The target is a CD-NTase associated protein 4-like DNA endonuclease domain-containing protein from Cytophaga hutchinsonii: MYKLFYNVYNILGMGGNAGIRGYLIQTIICVLDTFETDNLWRSVTLEPLDESEKVDIRWKYVDDAVKLCQVKSSENIIRHSAAKKWCEELETHSPNASEYELIVIGNVDEKLSTAKDIGNVKIGEIKPLNVQVLIDQASTKIDKYYENKNKPRISSQVRELIVKALTLEFGTSSSLEKKYLGRILTQNF

The starting design is a 63-residue minibinder: MEIKLSGEQILDLIIELNIDDEETLEKFIEAVVGITKKGKDKSPAEIMNSIRRFFKRVKEEEQ

A model of the two together, with the target as the first chain:
């Protein structure tokens, strides 16, 4: 467990392959979203094998509704035209979902920065392309949860460890991502 | 992976079990993963109870 956690942490710190960073970011997004207070979901799946390749995250709700999410990150400015193409592809390739969401990570043009939706696809809160900032956001949610429960705060180091351990759990427990992370841990970046 | 426990449910267990150090947290996360995989047909409440029982046994062995 320590070596697995340490190896993933080192990959994150090294700046890694863009595809590897993209996978880790979508996993952290999944962790962040499980801290939301929406109790109506039954399950969430990373990289579902029975969905289009355009689907990164699938949420199943207690009423059998399905939300399909795509996560896009870029070091370059993400333009509304690119987001529009991704939204059209997501909906076209998976036409039967109850809800669609595009999560954009990085810098965006002005038109995209104010967009709430493109067609039937909701545009999620735009997030920075920075893994540590995303981990810090989740750590803050944990701190607020302890405060709301009137419990003594735990250290920032322990909160960060909770986030990283959950990220490893979710990333290594997916049947698809378990194989992918196994290759990462046996290969340096 | 199909995730069945919310982040809030996991935090509730961490608070209940008084987990505040890195070594104990790692053992707890390992229990969550292992029990969730074995309990694919279990409710969230049943999974949480299994984690409670497993972690109590871990604490007893440390004494």
């Amino acid at each position: 467990m320590y070596k697995l956690f340490y190896n993933v942490y080192n990959i994150l710190g090294m700046g890694g392959n863009a595809g590897i960073r993209g996978y880790l970011i979508q996993t952290i997004i999944c962790v962040l979203d499980t801290f939301e207070t929406d109790n109506l979901w039954r399950s969430v799946t990373l990289e579902p094998l029975d969905e289009s390749e355009k689907v990164d995250i699938r949420w199943k709700y207690v009423d059998d509704a399905v939300k399909l999410c795509q996560v896009k990150s870029s070091e370059n400015i993400i333009r509304h035209s690119a987001a529009k193409k991704w939204c059209e592809e997501l909906e076209t390739h998976s036409p039967n979902a109850s809800e669609y969401e595009l999560i954009v990570i990085g810098n965006v043009d002005e038109k995209l920065s104010t967009a709430k939706d493109i067609g039937n696809v909701k545009i999620g809160e735009i997030k920075p392309l920075n893994v540590q900032v995303l981990i810090d956001q989740a750590s803050t949610k944990i701190d607020k949860y302890y405060e709301n429960k009137n419990k003594p705060r735990i250290s920032s180091q322990v909160r960060e460890l909770i986030v990283k351990a959950l990220t490893l759990e979710f990333g290594t427990s997916s049947s698809l991502e378990k194989k992918y992370l196994g290759r990462i841990l046996t290969q340096n970046f | 992976m199909e995730i069945k426990l919310s982040g809030e449910q996991i935090l509730d267990l961490i608070i209940e079990l008084n987990i505040d150090d890195e070594e104990t947290l790692e053992k707890f996360i390992e229990a969550v993963v292992g029990i969730t995989k074995k309990g694919k047909d279990k409710s969230p409440a049943e999974i949480m109870n299994s984690i409670r029982r497993f972690f109590k046994r871990v604490k007893e062995e440390e004494q």

The site spans target helices bearing Tyr145 and Ile162, a strand around Val44, and loops including Phe35. Every structure and outcome here is computed, not measured in a lab. Substitutions are always in the binder, and the parent sequence is the best design so far. At the outset it has no reliable pose, so no contacts can be assigned.

Q: Suppose someone makes p.Met1Gly in the binder's strand and p.Leu5Gln in a loop. Is that a predicted upgrade?

A: No, a downgrade. Two hydrophobic side chains are gone, but with no dependable pose the cause is unclear.

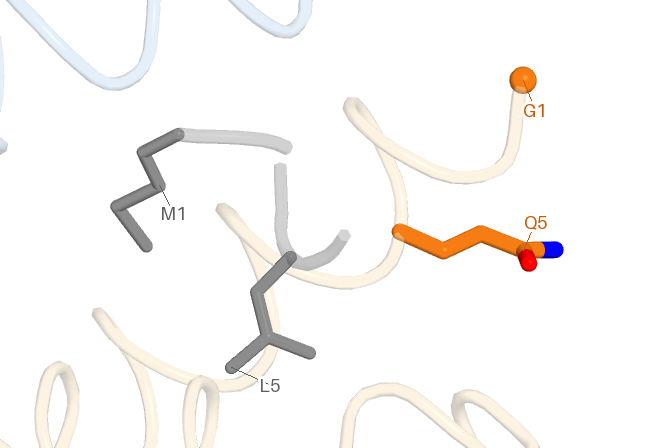
Close-up of p.Met1Gly and p.Leu5Gln, old binder overlaid on the new pose, with old side chains gray, new ones orange and target residues blue (none is near enough here). In every panel, a dashed line is a polar contact in that particular model; the discussion ignores those that don't recur across predictions.

Q: Is predicted binding worse after p.Asp12Asn in helix 1 and p.Glu23Ser in helix 2?

A: Yes, it is worse. Removing two negative charges leaves the binder's position unresolved.

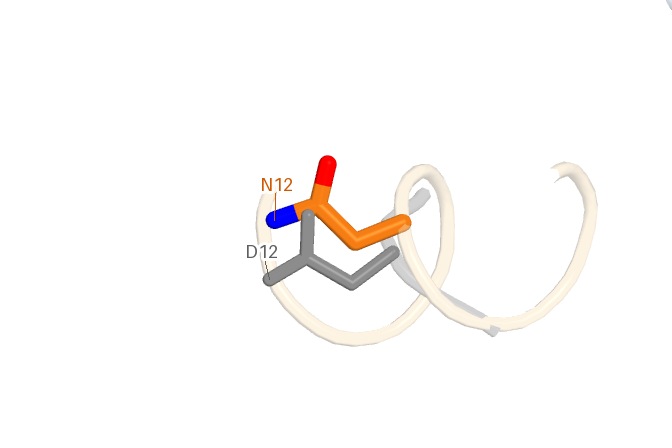
Close-up of p.Asp12Asn, old binder overlaid on the new pose, with no target residue nearby.

Q: Is the mutant with p.Asp12Lys and p.Glu22Ala, in those same helices, a poorer predicted binder?

A: Yes, poorer. Again, there are no trustworthy contacts to explain why.

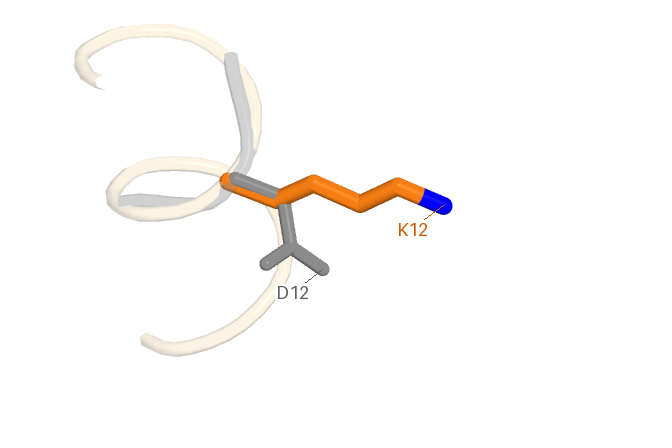
Close-up of p.Asp12Lys, old binder overlaid on the new pose, with no target residue nearby.

Q: Would p.Glu8Leu and p.Ile15Met, both in helix 1, be a predicted upgrade?

A: Yes, and both carry forward. A credible pose appears. Leu8 packs against target Phe35, Thr37 and Tyr145 and makes a backbone hydrogen bond with Thr34. Met15 lies against target Tyr145, Tyr146, Lys149 and Lys151. Nonpolar side chains probably suit this aromatic surface, though neither substitution earns the credit alone.

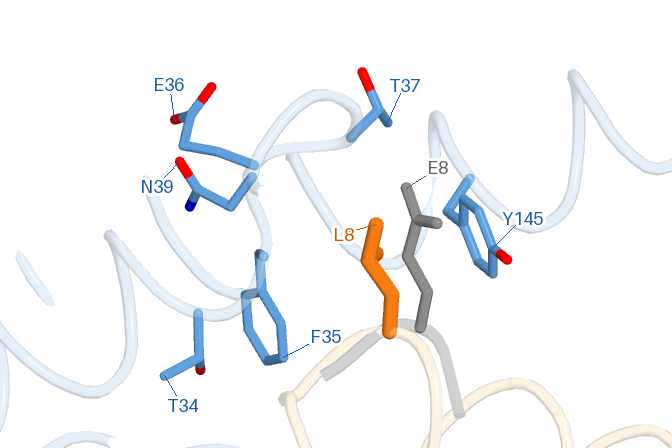
Close-up of p.Glu8Leu with target Thr34, Phe35, Thr37 and Tyr145.

Q: Binder Ile14 touches target Ile162, while Glu30 has no lasting contact. Is predicted binding worse after p.Ile14Val and p.Glu30Met?

A: Yes, and the pose becomes uncertain. The shorter valine may weaken hydrophobic packing, but losing the glutamate could also matter.

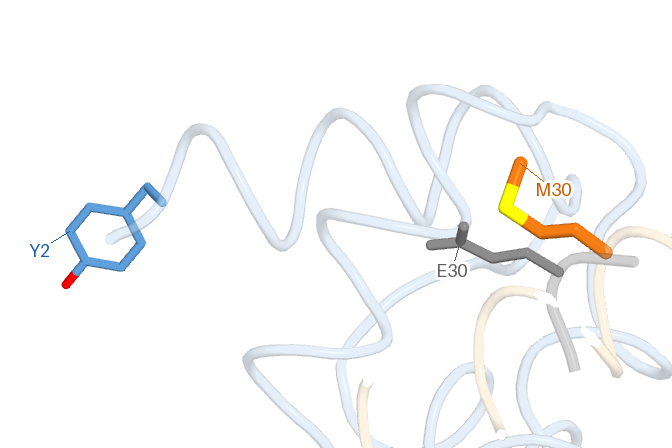
Close-up of p.Glu30Met with target Tyr2.

Q: Binder Leu11 nestles among target Phe35, Ile142, Tyr145 and Ile162, and Glu26 has no consistent partner. Is the p.Leu11Ala, p.Glu26Met mutant a poorer predicted binder?

A: Yes, far poorer, with no reliable pose. Alanine probably leaves that hydrophobic pocket underfilled.

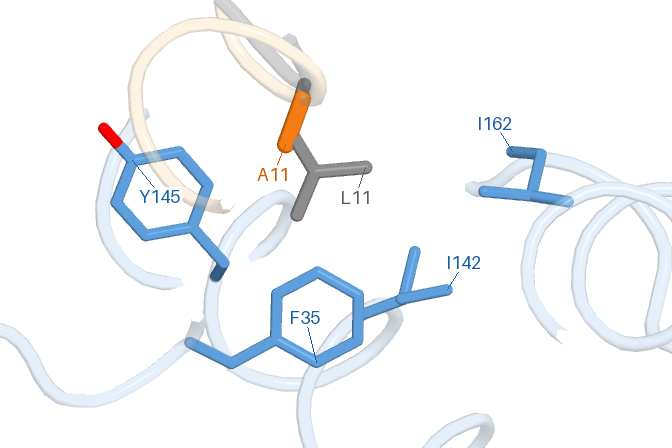
Close-up of p.Leu11Ala, overlaid on the earlier pose, with target Phe35, Ile142, Tyr145 and Ile162.

Q: Binder Met1 rests on target Ser173, Glu26 is unengaged, and Ile29 meets target Ala165, Leu166 and Glu169. Would p.Met1Ile, p.Glu26Lys and p.Ile29Leu be a predicted upgrade?

A: No, more of a wash, so the parent sequence stays. Ile1 adds target Thr172 and a backbone hydrogen bond with Leu46, Lys26 grazes target Leu161, and Leu29 keeps only Ala165. Gains and losses may cancel.

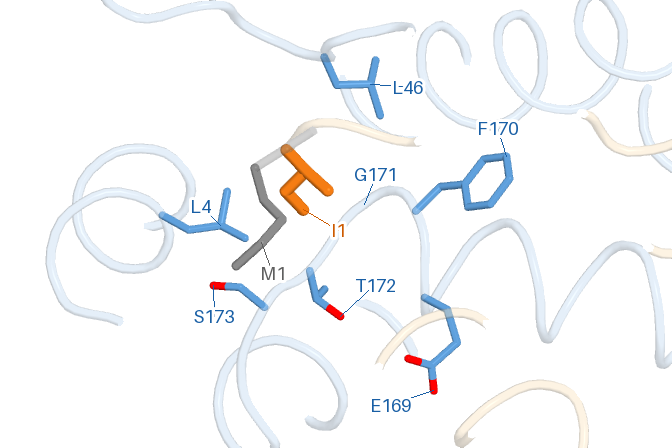
Close-up of p.Met1Ile with target Leu46, Thr172 and Ser173.

Q: Binder Met15 covers target Tyr145, Tyr146, Lys149 and Lys151, while Asp20, in a loop, brushes target Val158. Is predicted binding worse after p.Met15Ser and p.Asp20Gln?

A: Yes, much worse, and the pose is no longer dependable. Serine is probably too short and polar to cover the tyrosine rings and lysine stems.

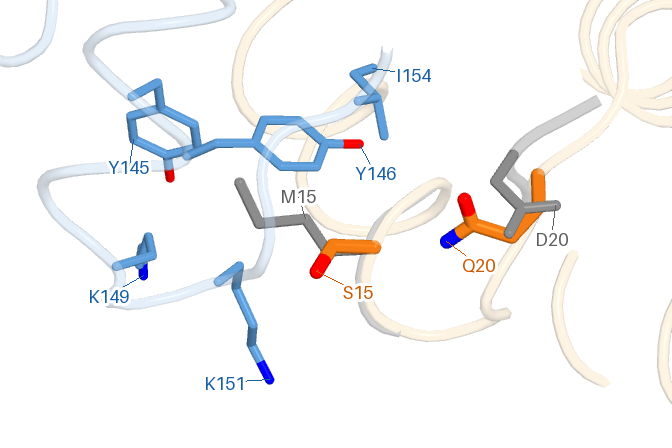
Close-up of p.Met15Ser and p.Asp20Gln, overlaid on the earlier pose, with target Tyr145, Tyr146, Lys149 and Lys151.

Q: Binder Met1 touches target Ser173, Glu2 hydrogen-bonds to target Ser43, and Leu11 fills its pocket. Is the p.Met1Val, p.Glu2Lys, p.Leu11Ile mutant a poorer predicted binder?

A: Yes, poorer, with uncertain placement. Either the altered strand or isoleucine's different branching could be responsible.

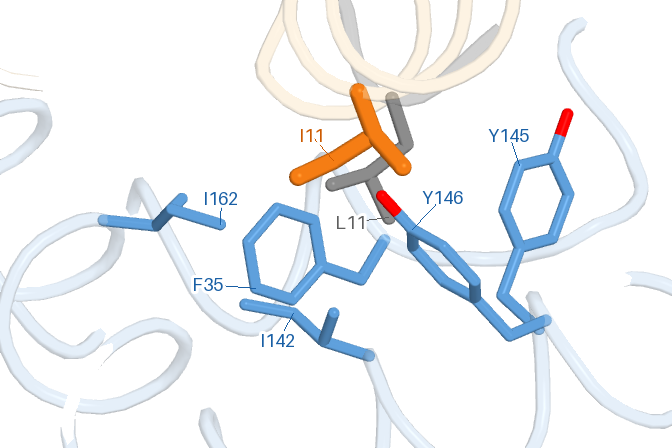
Close-up of p.Leu11Ile with target Phe35, Ile142, Tyr145, Tyr146 and Ile162.

Q: Binder Leu8 contacts target Thr34, Phe35, Thr37 and Tyr145, Val33 leans on target Glu169, and Ala45 in helix 3 has no regular partner. Would p.Leu8Gln, p.Val33Gly and p.Ala45Glu be a predicted upgrade?

A: Yes, and all three join the parent sequence. Gln8 still packs against target Phe35 and Tyr145, and now hydrogen-bonds to the backbone of Phe35 and Glu36. Gly33 only skims target Glu169, and Glu45 remains unengaged. Glutamine's neutral amide plausibly suits the loop's exposed backbone, though its effect is not isolated.

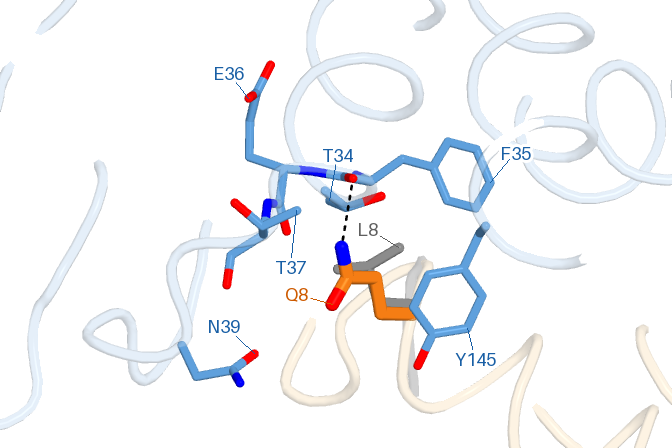
Close-up of p.Leu8Gln with target Phe35, Glu36, Thr37 and Tyr145.

Q: Beside the pocket-filling Leu11, binder Asp12 hydrogen-bonds to target Tyr145 and forms a salt bridge with Lys149. Is predicted binding worse after p.Leu11Ala and p.Asp12Asn?

A: Yes, far worse, with no credible pose. The likely costs are a cavity in the pocket and the loss of a charge pair.

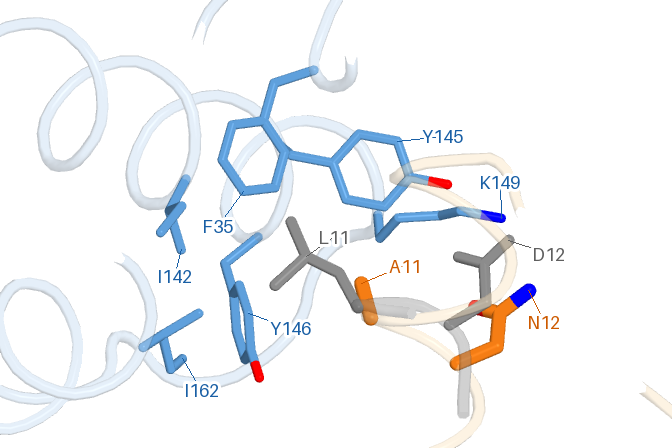
Close-up of p.Leu11Ala and p.Asp12Asn, overlaid on the earlier pose, with target Phe35, Tyr145, Lys149 and Ile162.

Q: Binder Gly7 hydrogen-bonds to target Thr34 through its backbone, and Glu26 now lies against target Leu161. Is the p.Gly7Val, p.Glu26Leu mutant a poorer predicted binder?

A: No, it is a far better one, and becomes the parent sequence. Val7 packs against target Val31, Phe35 and Leu166, with backbone hydrogen bonds to Thr34 and Phe35. Leu26 gives target Leu161 a nonpolar partner. Nearby, binder Ser6 gains a hydrogen bond to target Thr37, while Ile14 loses touch with target Ile162. Valine probably fills space that glycine leaves empty, but both substitutions may contribute.

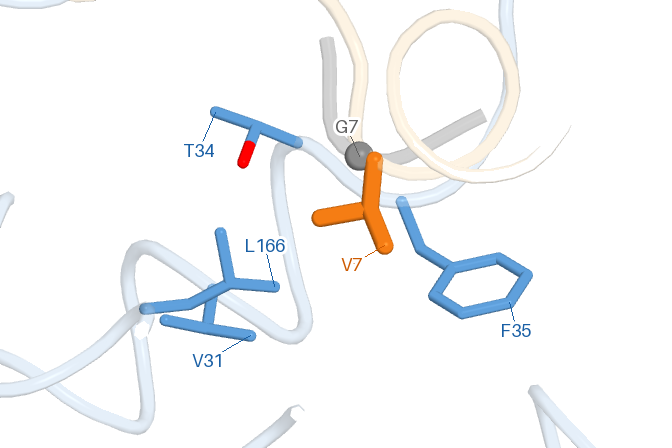
Close-up of p.Gly7Val with target Val31, Thr34, Phe35 and Leu166.

Q: Binder Leu11 holds its four pocket contacts, and Lys37 hydrogen-bonds to the backbone of target Thr172. Would p.Leu11Met and p.Lys37Phe be a predicted upgrade?

A: No, a large downgrade. Met11 trades target Phe35 for Tyr146, and Phe37 finds no stable partner. Binder Val7, Gln8 and Glu22 each lose a hydrogen bond too. Methionine may fit the pocket differently, and phenylalanine cannot replace lysine's amine.

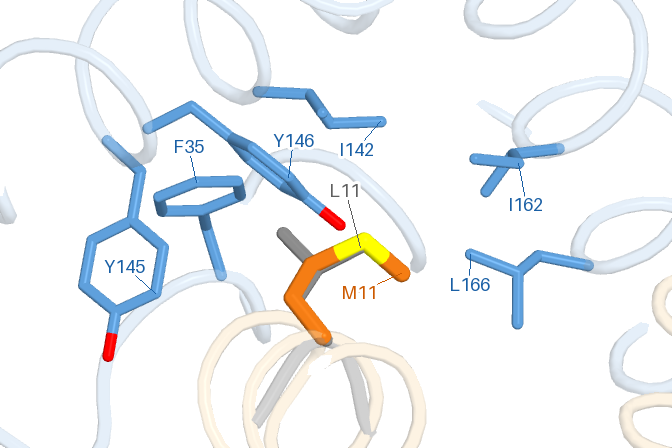
Close-up of p.Leu11Met with target Phe35, Ile142, Tyr145, Tyr146 and Ile162.

Q: Binder Ile29 sits on target Ile162, Ala165 and Leu166, and Glu30 now forms a salt bridge with target Lys178. Is predicted binding worse after p.Ile29Phe and p.Glu30Gln?

A: Yes, much worse. Phe29 keeps the same neighbors, but neutral Gln30 loses the bridge. Binder Met1 shifts from target Leu46 and Phe170 to Ser173. The missing charge is a plausible cause, and the bulkier ring may also nudge the binder.

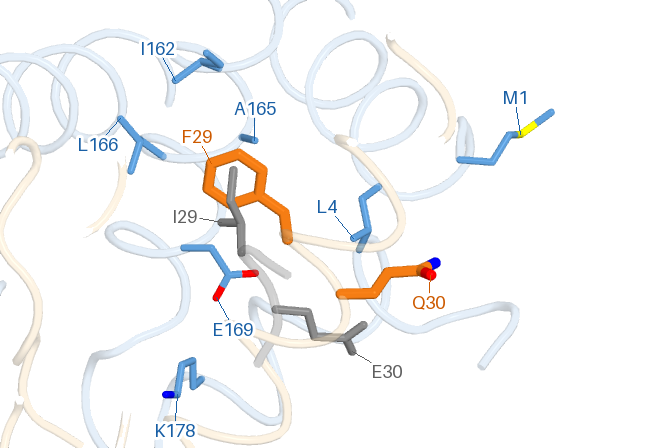
Close-up of p.Ile29Phe and p.Glu30Gln with target Ile162, Ala165, Leu166 and Lys178.

Q: With binder Leu11 in its pocket and Glu30 paired to target Lys178, is the p.Leu11Ile, p.Glu30Val mutant a poorer predicted binder?

A: Yes, far poorer. Ile11 exchanges target Ile162 for Tyr146, Val30 merely grazes target Glu169, and binder Ser6 and Gln9 stop packing on target Thr37. Pocket fit and charge pairing probably both suffer.

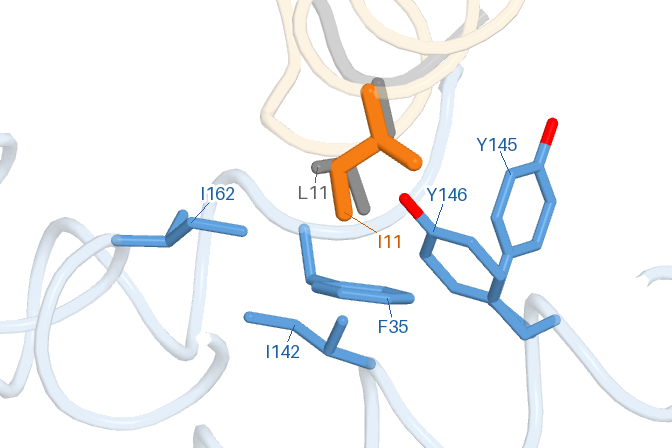
Close-up of p.Leu11Ile with target Phe35, Ile142, Tyr145, Tyr146 and Ile162.

Q: Binder Leu26 packs against target Leu161, and Lys37 reaches the backbone of target Thr172. Would p.Leu26Gln and p.Lys37Tyr be a predicted upgrade?

A: No, a downgrade. Gln26 only brushes target Leu161 and Ala165, Tyr37 has no lasting contact, and binder Glu30 loses its salt bridge. Looser packing and lost polar links probably add up.

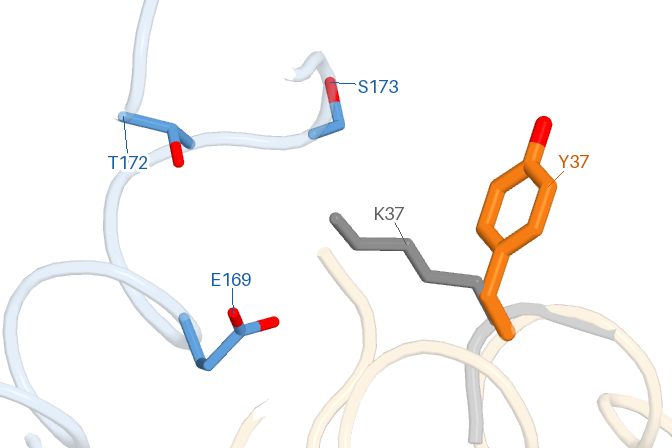
Close-up of p.Lys37Tyr with target Glu169, Thr172 and Ser173.

The best design overall carries p.Gly7Val, p.Glu8Gln, p.Ile15Met, p.Glu26Leu, p.Val33Gly and p.Ala45Glu. Its modelled interface is confident, and its predicted binding is far better than at the start: MEIKLSVQQILDLIMELNIDDEETLLKFIEAVGGITKKGKDKSPEEIMNSIRRFFKRVKEEEQ

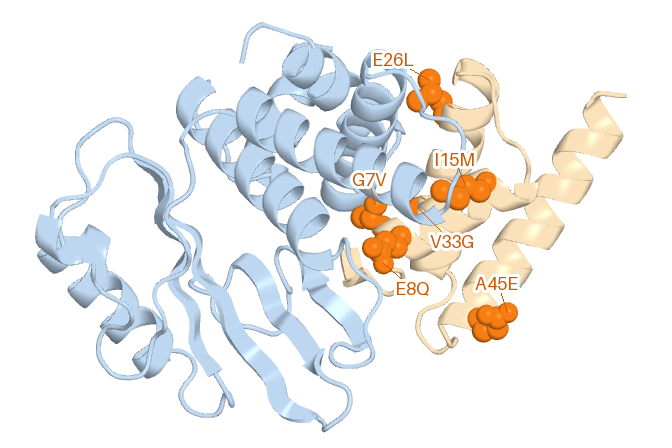
The whole final complex, target pale blue and binder pale orange, with side chains that differ from the start as orange spheres.

So what does this target want? Substitutions always come in groups here, so single-position lessons are inferences. The predictions favor a hydrophobic face on binder helix 1: valine at 7 beside target Val31, Phe35 and Leu166, leucine at 11 in the pocket, and methionine at 15 over the target's tyrosines. Binder Leu25, Leu26 and Ile29 extend that face across the target helix running from Leu161 to Leu166.

Around it, the predictions favor well-placed polar groups. Binder Gln8 bonds to the backbone of the target's Phe35 loop, Asp12 and Glu30 pair with target Lys149 and Lys178, and Lys37 reaches target Thr172. Binder Met1 and Ile3 add backbone bonds to the target strand at Leu46 and Val44.

The predictions argue against shrinking binder position 15, removing the negative charge at 12 or 30, or putting an aromatic ring at 37. They also favor leaving binder Leu11 alone, since every mutant with alanine, isoleucine or methionine there fares worse.